Biochemist: The target is the putative RNA binding protein YcfA (HicA-like mRNA interferase family) from Streptosporangiales.

Target sequence: MPPVPCVRGDRVVKALEKVGFAVVRISGSHRIMRHPDGRGTTVPVHSGRDLAKGTLRGILADVGMTPEELQKLL

Starting minibinder: SRKRRALRAMRDGIAAVLAGDIDGYDYQMRQLSKLAFRMSGRQREAIQKFQDLLHELYRAVKAGDRARARSLLRQLEETMREFERAEQ

Backbone model:
């Protein structure tokens, strides 16, 4: 598996917003995000913590994005 | 089945919260959101109620509030039974 960056959930939310995702609901620490094309994902945001690598890989798979593409949006 | 997967995610979410496993909690919350999206009616509502209560359990455990955590565990178990009984 290609390596994913160490990144906070709030930065991933902002990166996804740059490519058209919007937060449509907040459930506790989790941001439920949707794109007009029907894609969706959920991003946990915990103050002071990086996302677990497995969680980030799951988010990238949900949205069809590579780690390299994410890096460009951070 | 989706119902069996949701019940497993609910149980694993509780276990993760009680173990202080934030990554496990985040994972199961994500799985529940995916499953709820594909469900409707009372099943979706029960999953969403479960997620709210699980978040409150996470907060109670983090705060060391054992009485509140015990009460929330009872509510989580009842919500799982509501979900299991619910029809689409």
């Amino acid at each position: 598996m290609p390596p994913v960056p160490c990144v906070r959930g709030d930065r991933v939310v902002k990166a996804l917003e740059k490519v058209g995702f919007a937060v449509v609901r907040i459930s506790g620490s989790h941001r439920i995000m949707r794109h007009p094309d029907g894609r969706g994902t959920t991003v946990p945001v915990h103050s002071g913590r990086d996302l677990a690598k497995g969680t980030l890989r799951g988010i990238l798979a949900d949205v069809g994005m590579t780690p390299e593409e994410l890096q460009k949006l951070l | 089945s989706r119902k069996r997967r949701a019940l497993r995610a609910m149980r694993d979410g509780i276990a993760a919260v009680l173990a202080g496993d934030i990554d496990g909690y985040d994972y199961q919350m994500r799985q529940l959101s995916k499953l709820a999206f594909r469900m409707s009616g009372r099943q979706r509502e029960a999953i969403q109620k479960f997620q709210d209560l699980l978040h409150e359990l996470y907060r109670a455990v983090k705060a060391g509030d054992r009485a509140r955590a015990r009460s929330l565990l009872r509510q989580l178990e009842e919500t799982m039974r509501e979900f299991e009984r619910a029809e689409q």

Structural biologist: The structures are computed models, so every effect on binding is a prediction, not a measurement.

Biochemist: The first mutant is Asp23Trp+Phe37Trp, both in the binder's second helix. What do the original residues touch?

Structural biologist: That is unclear, because the starting design has no reliable placement on the target. The mutant is expected to be a weaker binder. Its placement is uncertain too, so contacts offer no explanation.

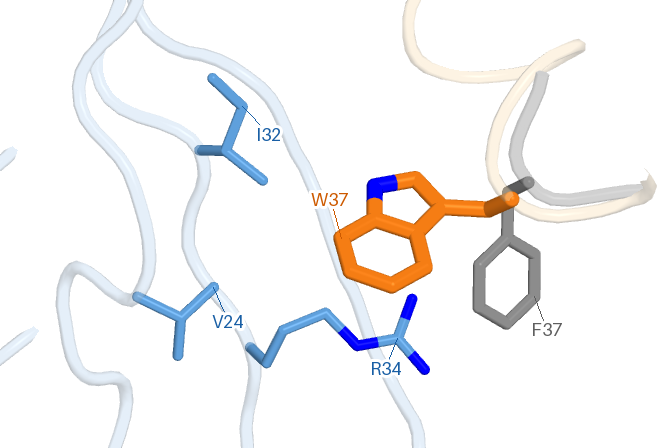
Phe37Trp near target Val24, Ile32 and Arg34, with the old side chain gray, the new one orange and target residues blue. Here and below, any dashes link polar atoms that lie close in one sampled model; some don't hold up in repeat predictions, and the text doesn't count them.

Biochemist: What about Phe37Arg alone?

Structural biologist: Phe37 has no established partner, and with arginine there we expect a weaker binder. Trading the ring for a positive charge leaves the complex unsettled.

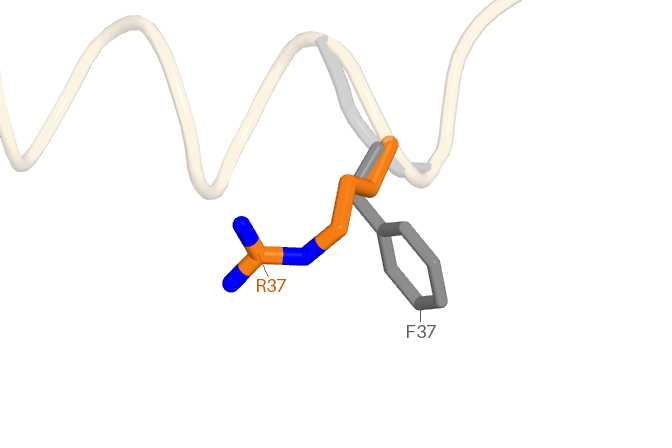
Phe37Arg, with the old binder overlaid on the new pose and no target residue close enough to draw.

Biochemist: And Ala69Ser+Glu84Ala, in the fourth helix?

Structural biologist: Neither original residue has dependable contacts. Predicted binding is about unchanged, and there is still no clear pose.

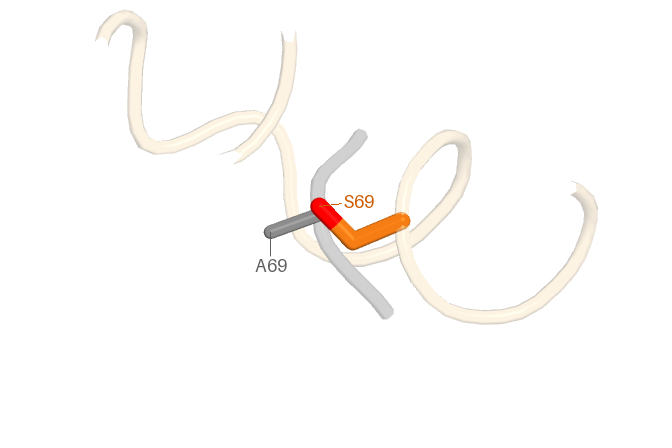
Ala69Ser, with no target residue close enough to draw.

Biochemist: How does Phe37Ser+His55Ser fare?

Structural biologist: His55, in the third helix, is as hard to place as Phe37. A weaker binder is expected, again without a trustworthy pose. The starting design remains the best so far.

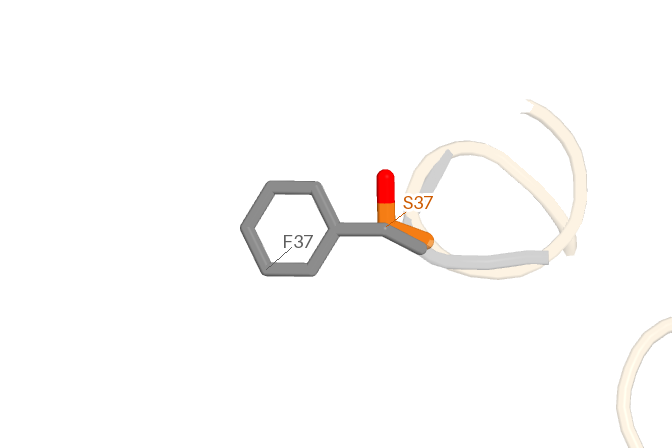
Phe37Ser, with the old binder overlaid on the new pose and no target residue close enough to draw.

Biochemist: What happens with Lys34Gln+Phe37Tyr?

Structural biologist: These sit about a helical turn apart, with no defined partners. The mutant is expected to be a much stronger binder and becomes the best design so far. A clear pose emerges: Gln34 hydrogen bonds to the backbone of target Gly40, and Tyr37 rests against target Arg34. Glutamine's neutral amide may suit that exposed strand backbone, though this mutant alone cannot divide the credit.

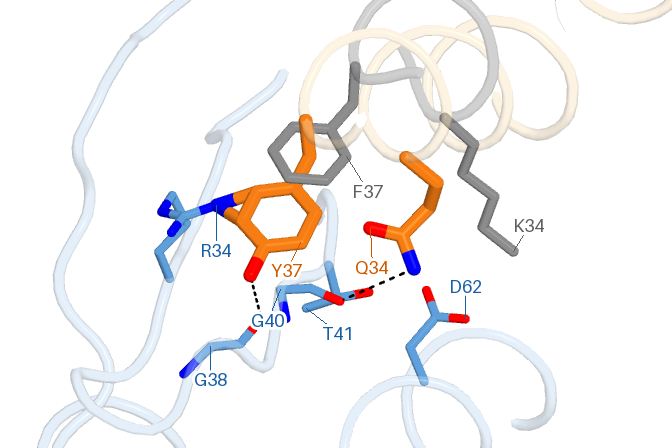
Lys34Gln+Phe37Tyr beside target Arg34, Gly40, Thr41 and Asp62.

Biochemist: Building on that, what does Asp23Asn do?

Structural biologist: Binder Asp23 only grazes Ala52, in a target loop. The mutant is expected to bind about as well, and is not kept. Asparagine makes the same glancing contact, suggesting the negative charge matters little in this design.

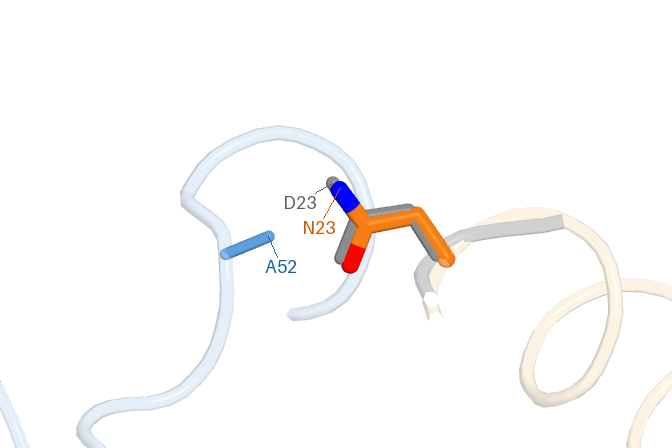
Asp23Asn beside target Ala52.

Biochemist: And Asp23Glu?

Structural biologist: From that same light touch on target Ala52, the result is expected to be a much weaker binder, with no reliable pose. Since asparagine is tolerated, the extra length may be the trouble, but so marginal a contact hardly explains it.

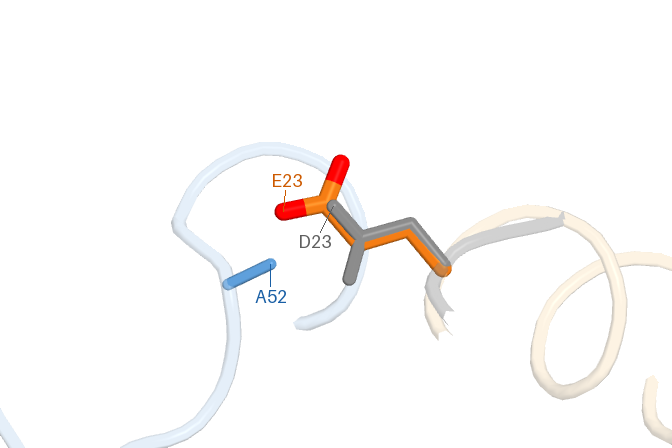
Asp23Glu overlaid on the earlier design's pose, near target Ala52.

Biochemist: What about Ser33Asn, further along that helix?

Structural biologist: Binder Ser33 lies against target Ile32 and hydrogen bonds to target Thr42, both on strands. Here we expect a far weaker binder. Yet asparagine keeps both interactions and also packs against Thr42, while binder Asp23 gains a salt bridge to target Arg49. The contacts don't account for the loss; perhaps only a small side chain fits comfortably against the sheet.

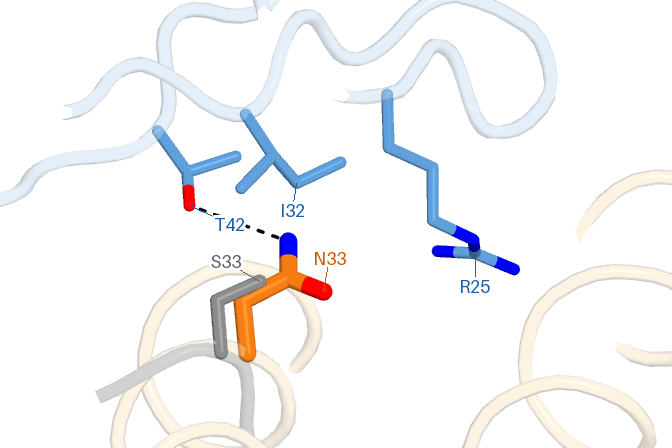
Ser33Asn among target Arg25, Ile32 and Thr42.

Biochemist: How about Asp23Ser+Tyr25Phe?

Structural biologist: Binder Asp23 brushes target Ala52, and binder Tyr25 leans on target His30. The pair is expected to give a much weaker binder. The pose becomes uncertain, and I can't tell whether shortening residue 23 or removing the tyrosine hydroxyl is responsible.

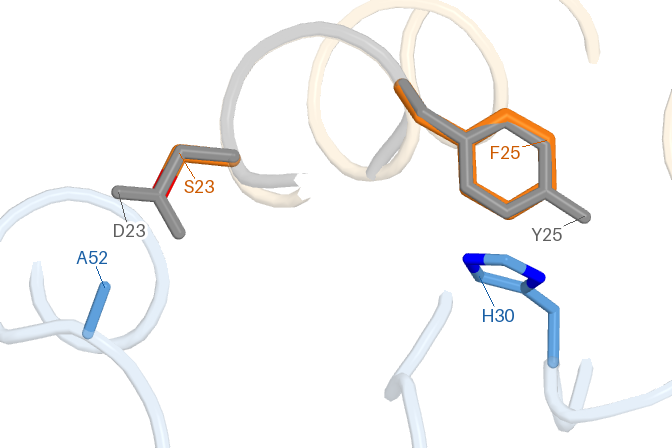
Asp23Ser+Tyr25Phe overlaid on the earlier design's pose, near target His30 and Ala52.

Biochemist: And Gln34Gly+Tyr58Leu?

Structural biologist: Binder Gln34 bonds to the target's Gly40 backbone, while Tyr58, in the third helix, just reaches target His46. Predicted binding is far weaker, and no dependable pose remains. Glycine cannot make that side-chain bond and tends to loosen helices, but the leucine could also contribute.

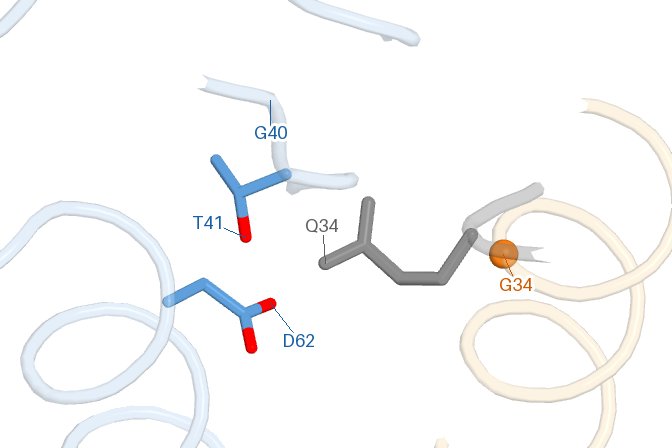
Gln34Gly near target Gly40, Thr41 and Asp62.

Biochemist: What does Tyr37Phe do, restoring the original residue?

Structural biologist: Binder Tyr37 packs against target Arg34. The reversion is expected to be a stronger binder, making it the best design so far. Phenylalanine touches target Ile32 and Gly40 as well as Arg34, so the ring probably settles better onto this largely nonpolar patch without a hydroxyl. Only Lys34Gln now differs from the start, which credits that substitution with the earlier predicted gain.

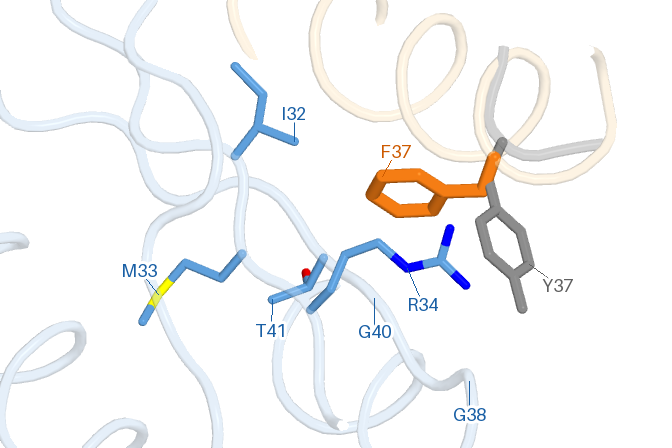
Tyr37Phe beside target Ile32, Arg34 and Gly40.

Biochemist: From there, what about Tyr25Trp?

Structural biologist: Binder Tyr25 rests on target His30. With tryptophan we expect a stronger binder, and it is carried forward. The larger ring system contacts both His30 and the target's loop residue His46, plausibly covering more surface. Binder Asp23 also forms a salt bridge with target Arg49, though Ser33Asn shows that this bridge is no guarantee of improvement.

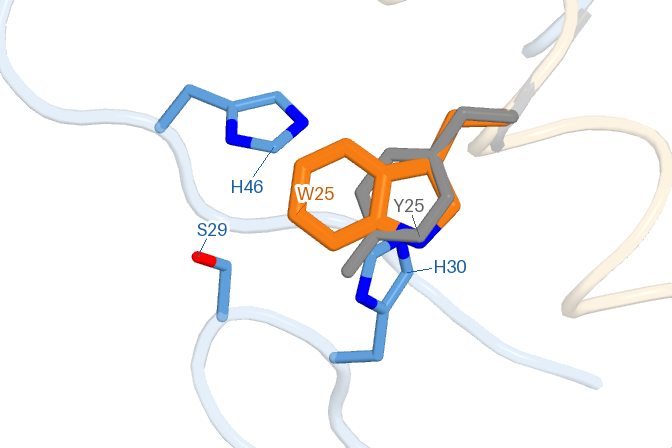
Tyr25Trp beside target Ser29, His30 and His46.

Biochemist: How does Phe37Gly fare?

Structural biologist: Binder Phe37 covers target Ile32, Arg34 and Gly40. A much weaker binder is expected, and the model no longer places it reliably. Glycine presumably leaves that patch bare and may destabilize the helix.

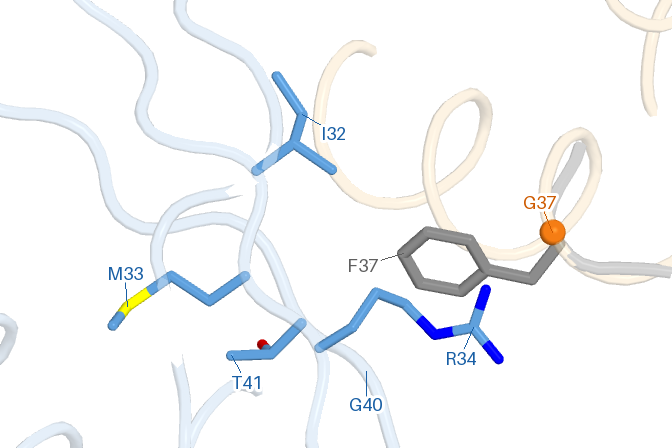
Phe37Gly overlaid on the earlier design's pose, near target Ile32, Arg34 and Gly40.

Biochemist: And Trp25His+Met29Leu?

Structural biologist: Binder Trp25 spans target His30 and His46, and binder Met29 also presses on His30. This mutant is expected to be a far weaker binder. Leucine keeps its contact, but the new histidine only skims His30. The binder's Ile22 leaves target Arg49, and its Gln51 loses a backbone hydrogen bond to target Ser27. In exchange, binder Asp26 packs against His30 and binder His55 bonds to Ser27. Losing the broad ring is a likely cause, although the substitutions aren't separated.

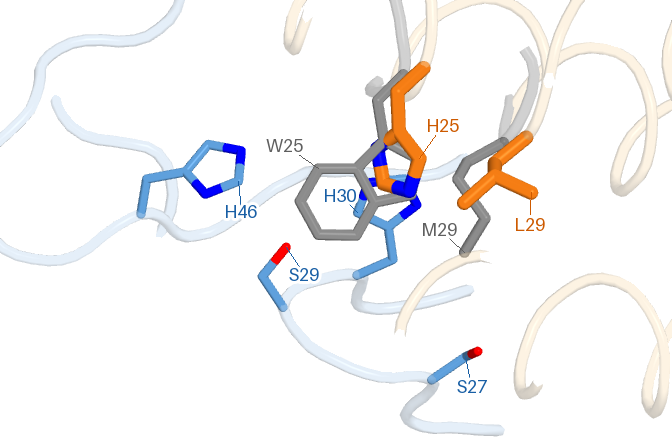
Trp25His+Met29Leu near target Ser27, His30 and His46.

Biochemist: What happens with Arg30Trp?

Structural biologist: Binder Arg30 lies against target Thr42 and Gly58, hydrogen bonds to the Gly58 backbone and forms a salt bridge with Asp62 on the target's helix. The mutant is expected to be a much weaker binder. Tryptophan packs against Gly58 and Asp62 and hydrogen bonds to the latter, but the salt bridge, Gly58 bond and Thr42 contact disappear, as does binder Gln51's backbone bond to target Ser27. A rigid, neutral ring seems a poor substitute for a flexible cation.

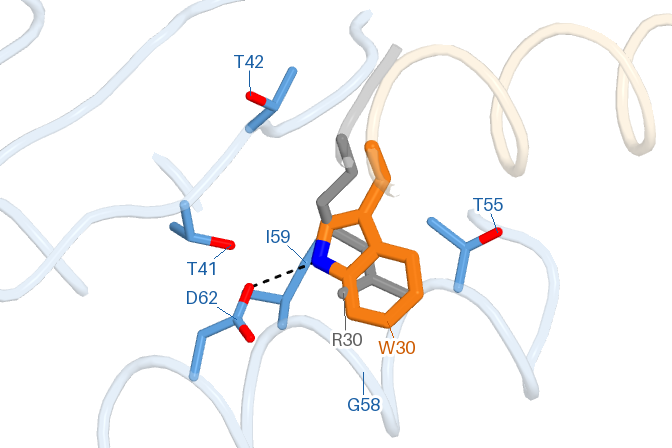
Arg30Trp among target Thr42, Gly58 and Asp62.

Biochemist: And Arg30Gln?

Structural biologist: It replaces the same arginine linking target Thr42, Gly58 and Asp62. We expect a weaker binder, though by less than with tryptophan. Glutamine keeps the Gly58 packing and backbone bond, which may soften the loss, and hydrogen bonds to Asp62. However, the salt bridge and Thr42 contact go, and binder Gln34 loses its bond to target Gly40. Both replacements point to the value of arginine's charge and reach.

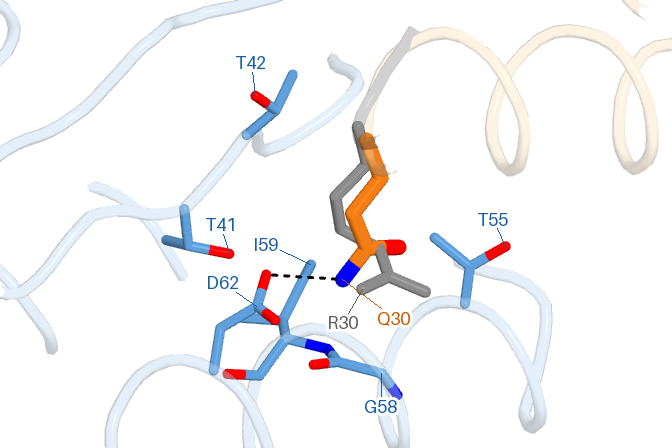
Arg30Gln among target Thr42, Gly58 and Asp62.

Biochemist: Which design is best overall?

Structural biologist: The one carrying Tyr25Trp+Lys34Gln. It is expected to be a much stronger binder than the start, with a confidently modeled interface.

Its sequence: SRKRRALRAMRDGIAAVLAGDIDGWDYQMRQLSQLAFRMSGRQREAIQKFQDLLHELYRAVKAGDRARARSLLRQLEETMREFERAEQ

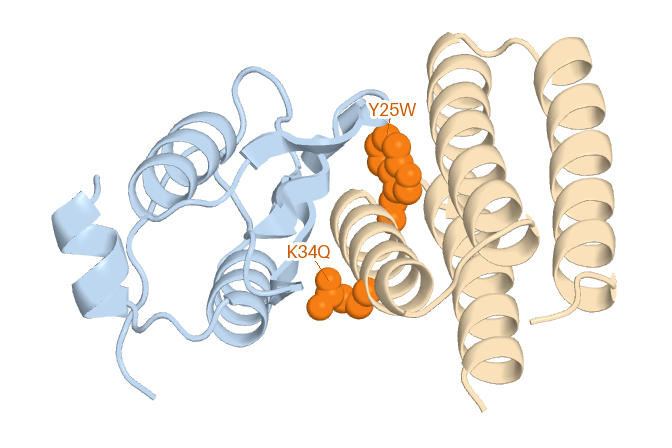
The final complex, with the target pale blue, the binder pale orange and side chains that differ from the start as orange spheres.

Biochemist: So what does this target want from a binder?

Structural biologist: The predictions favor a helix laid across its strands. On the binder, they favor glutamine at 34 for the target's Gly40 backbone, arginine at 30 for Gly58 and Asp62, and a small serine at 33 for Thr42. Aromatic rings flank this polar center: tryptophan at 25 against target His30 and His46, and phenylalanine at 37 over target Ile32, Arg34 and Gly40.

Other modeled contacts are not tested individually. Binder Ile22, Asp26 and Met29 meet the target around Arg49, His46 and His30, while the third helix's Gln48, Gln51, Asp52 and His55 engage target Arg25, Ser27 and Gly28.

The predictions argue against lengthening binder residue 23 to glutamate, enlarging 33 to asparagine, removing the charge at 30 or stripping the ring from 37. Extra contacts alone do not ensure a stronger predicted binder.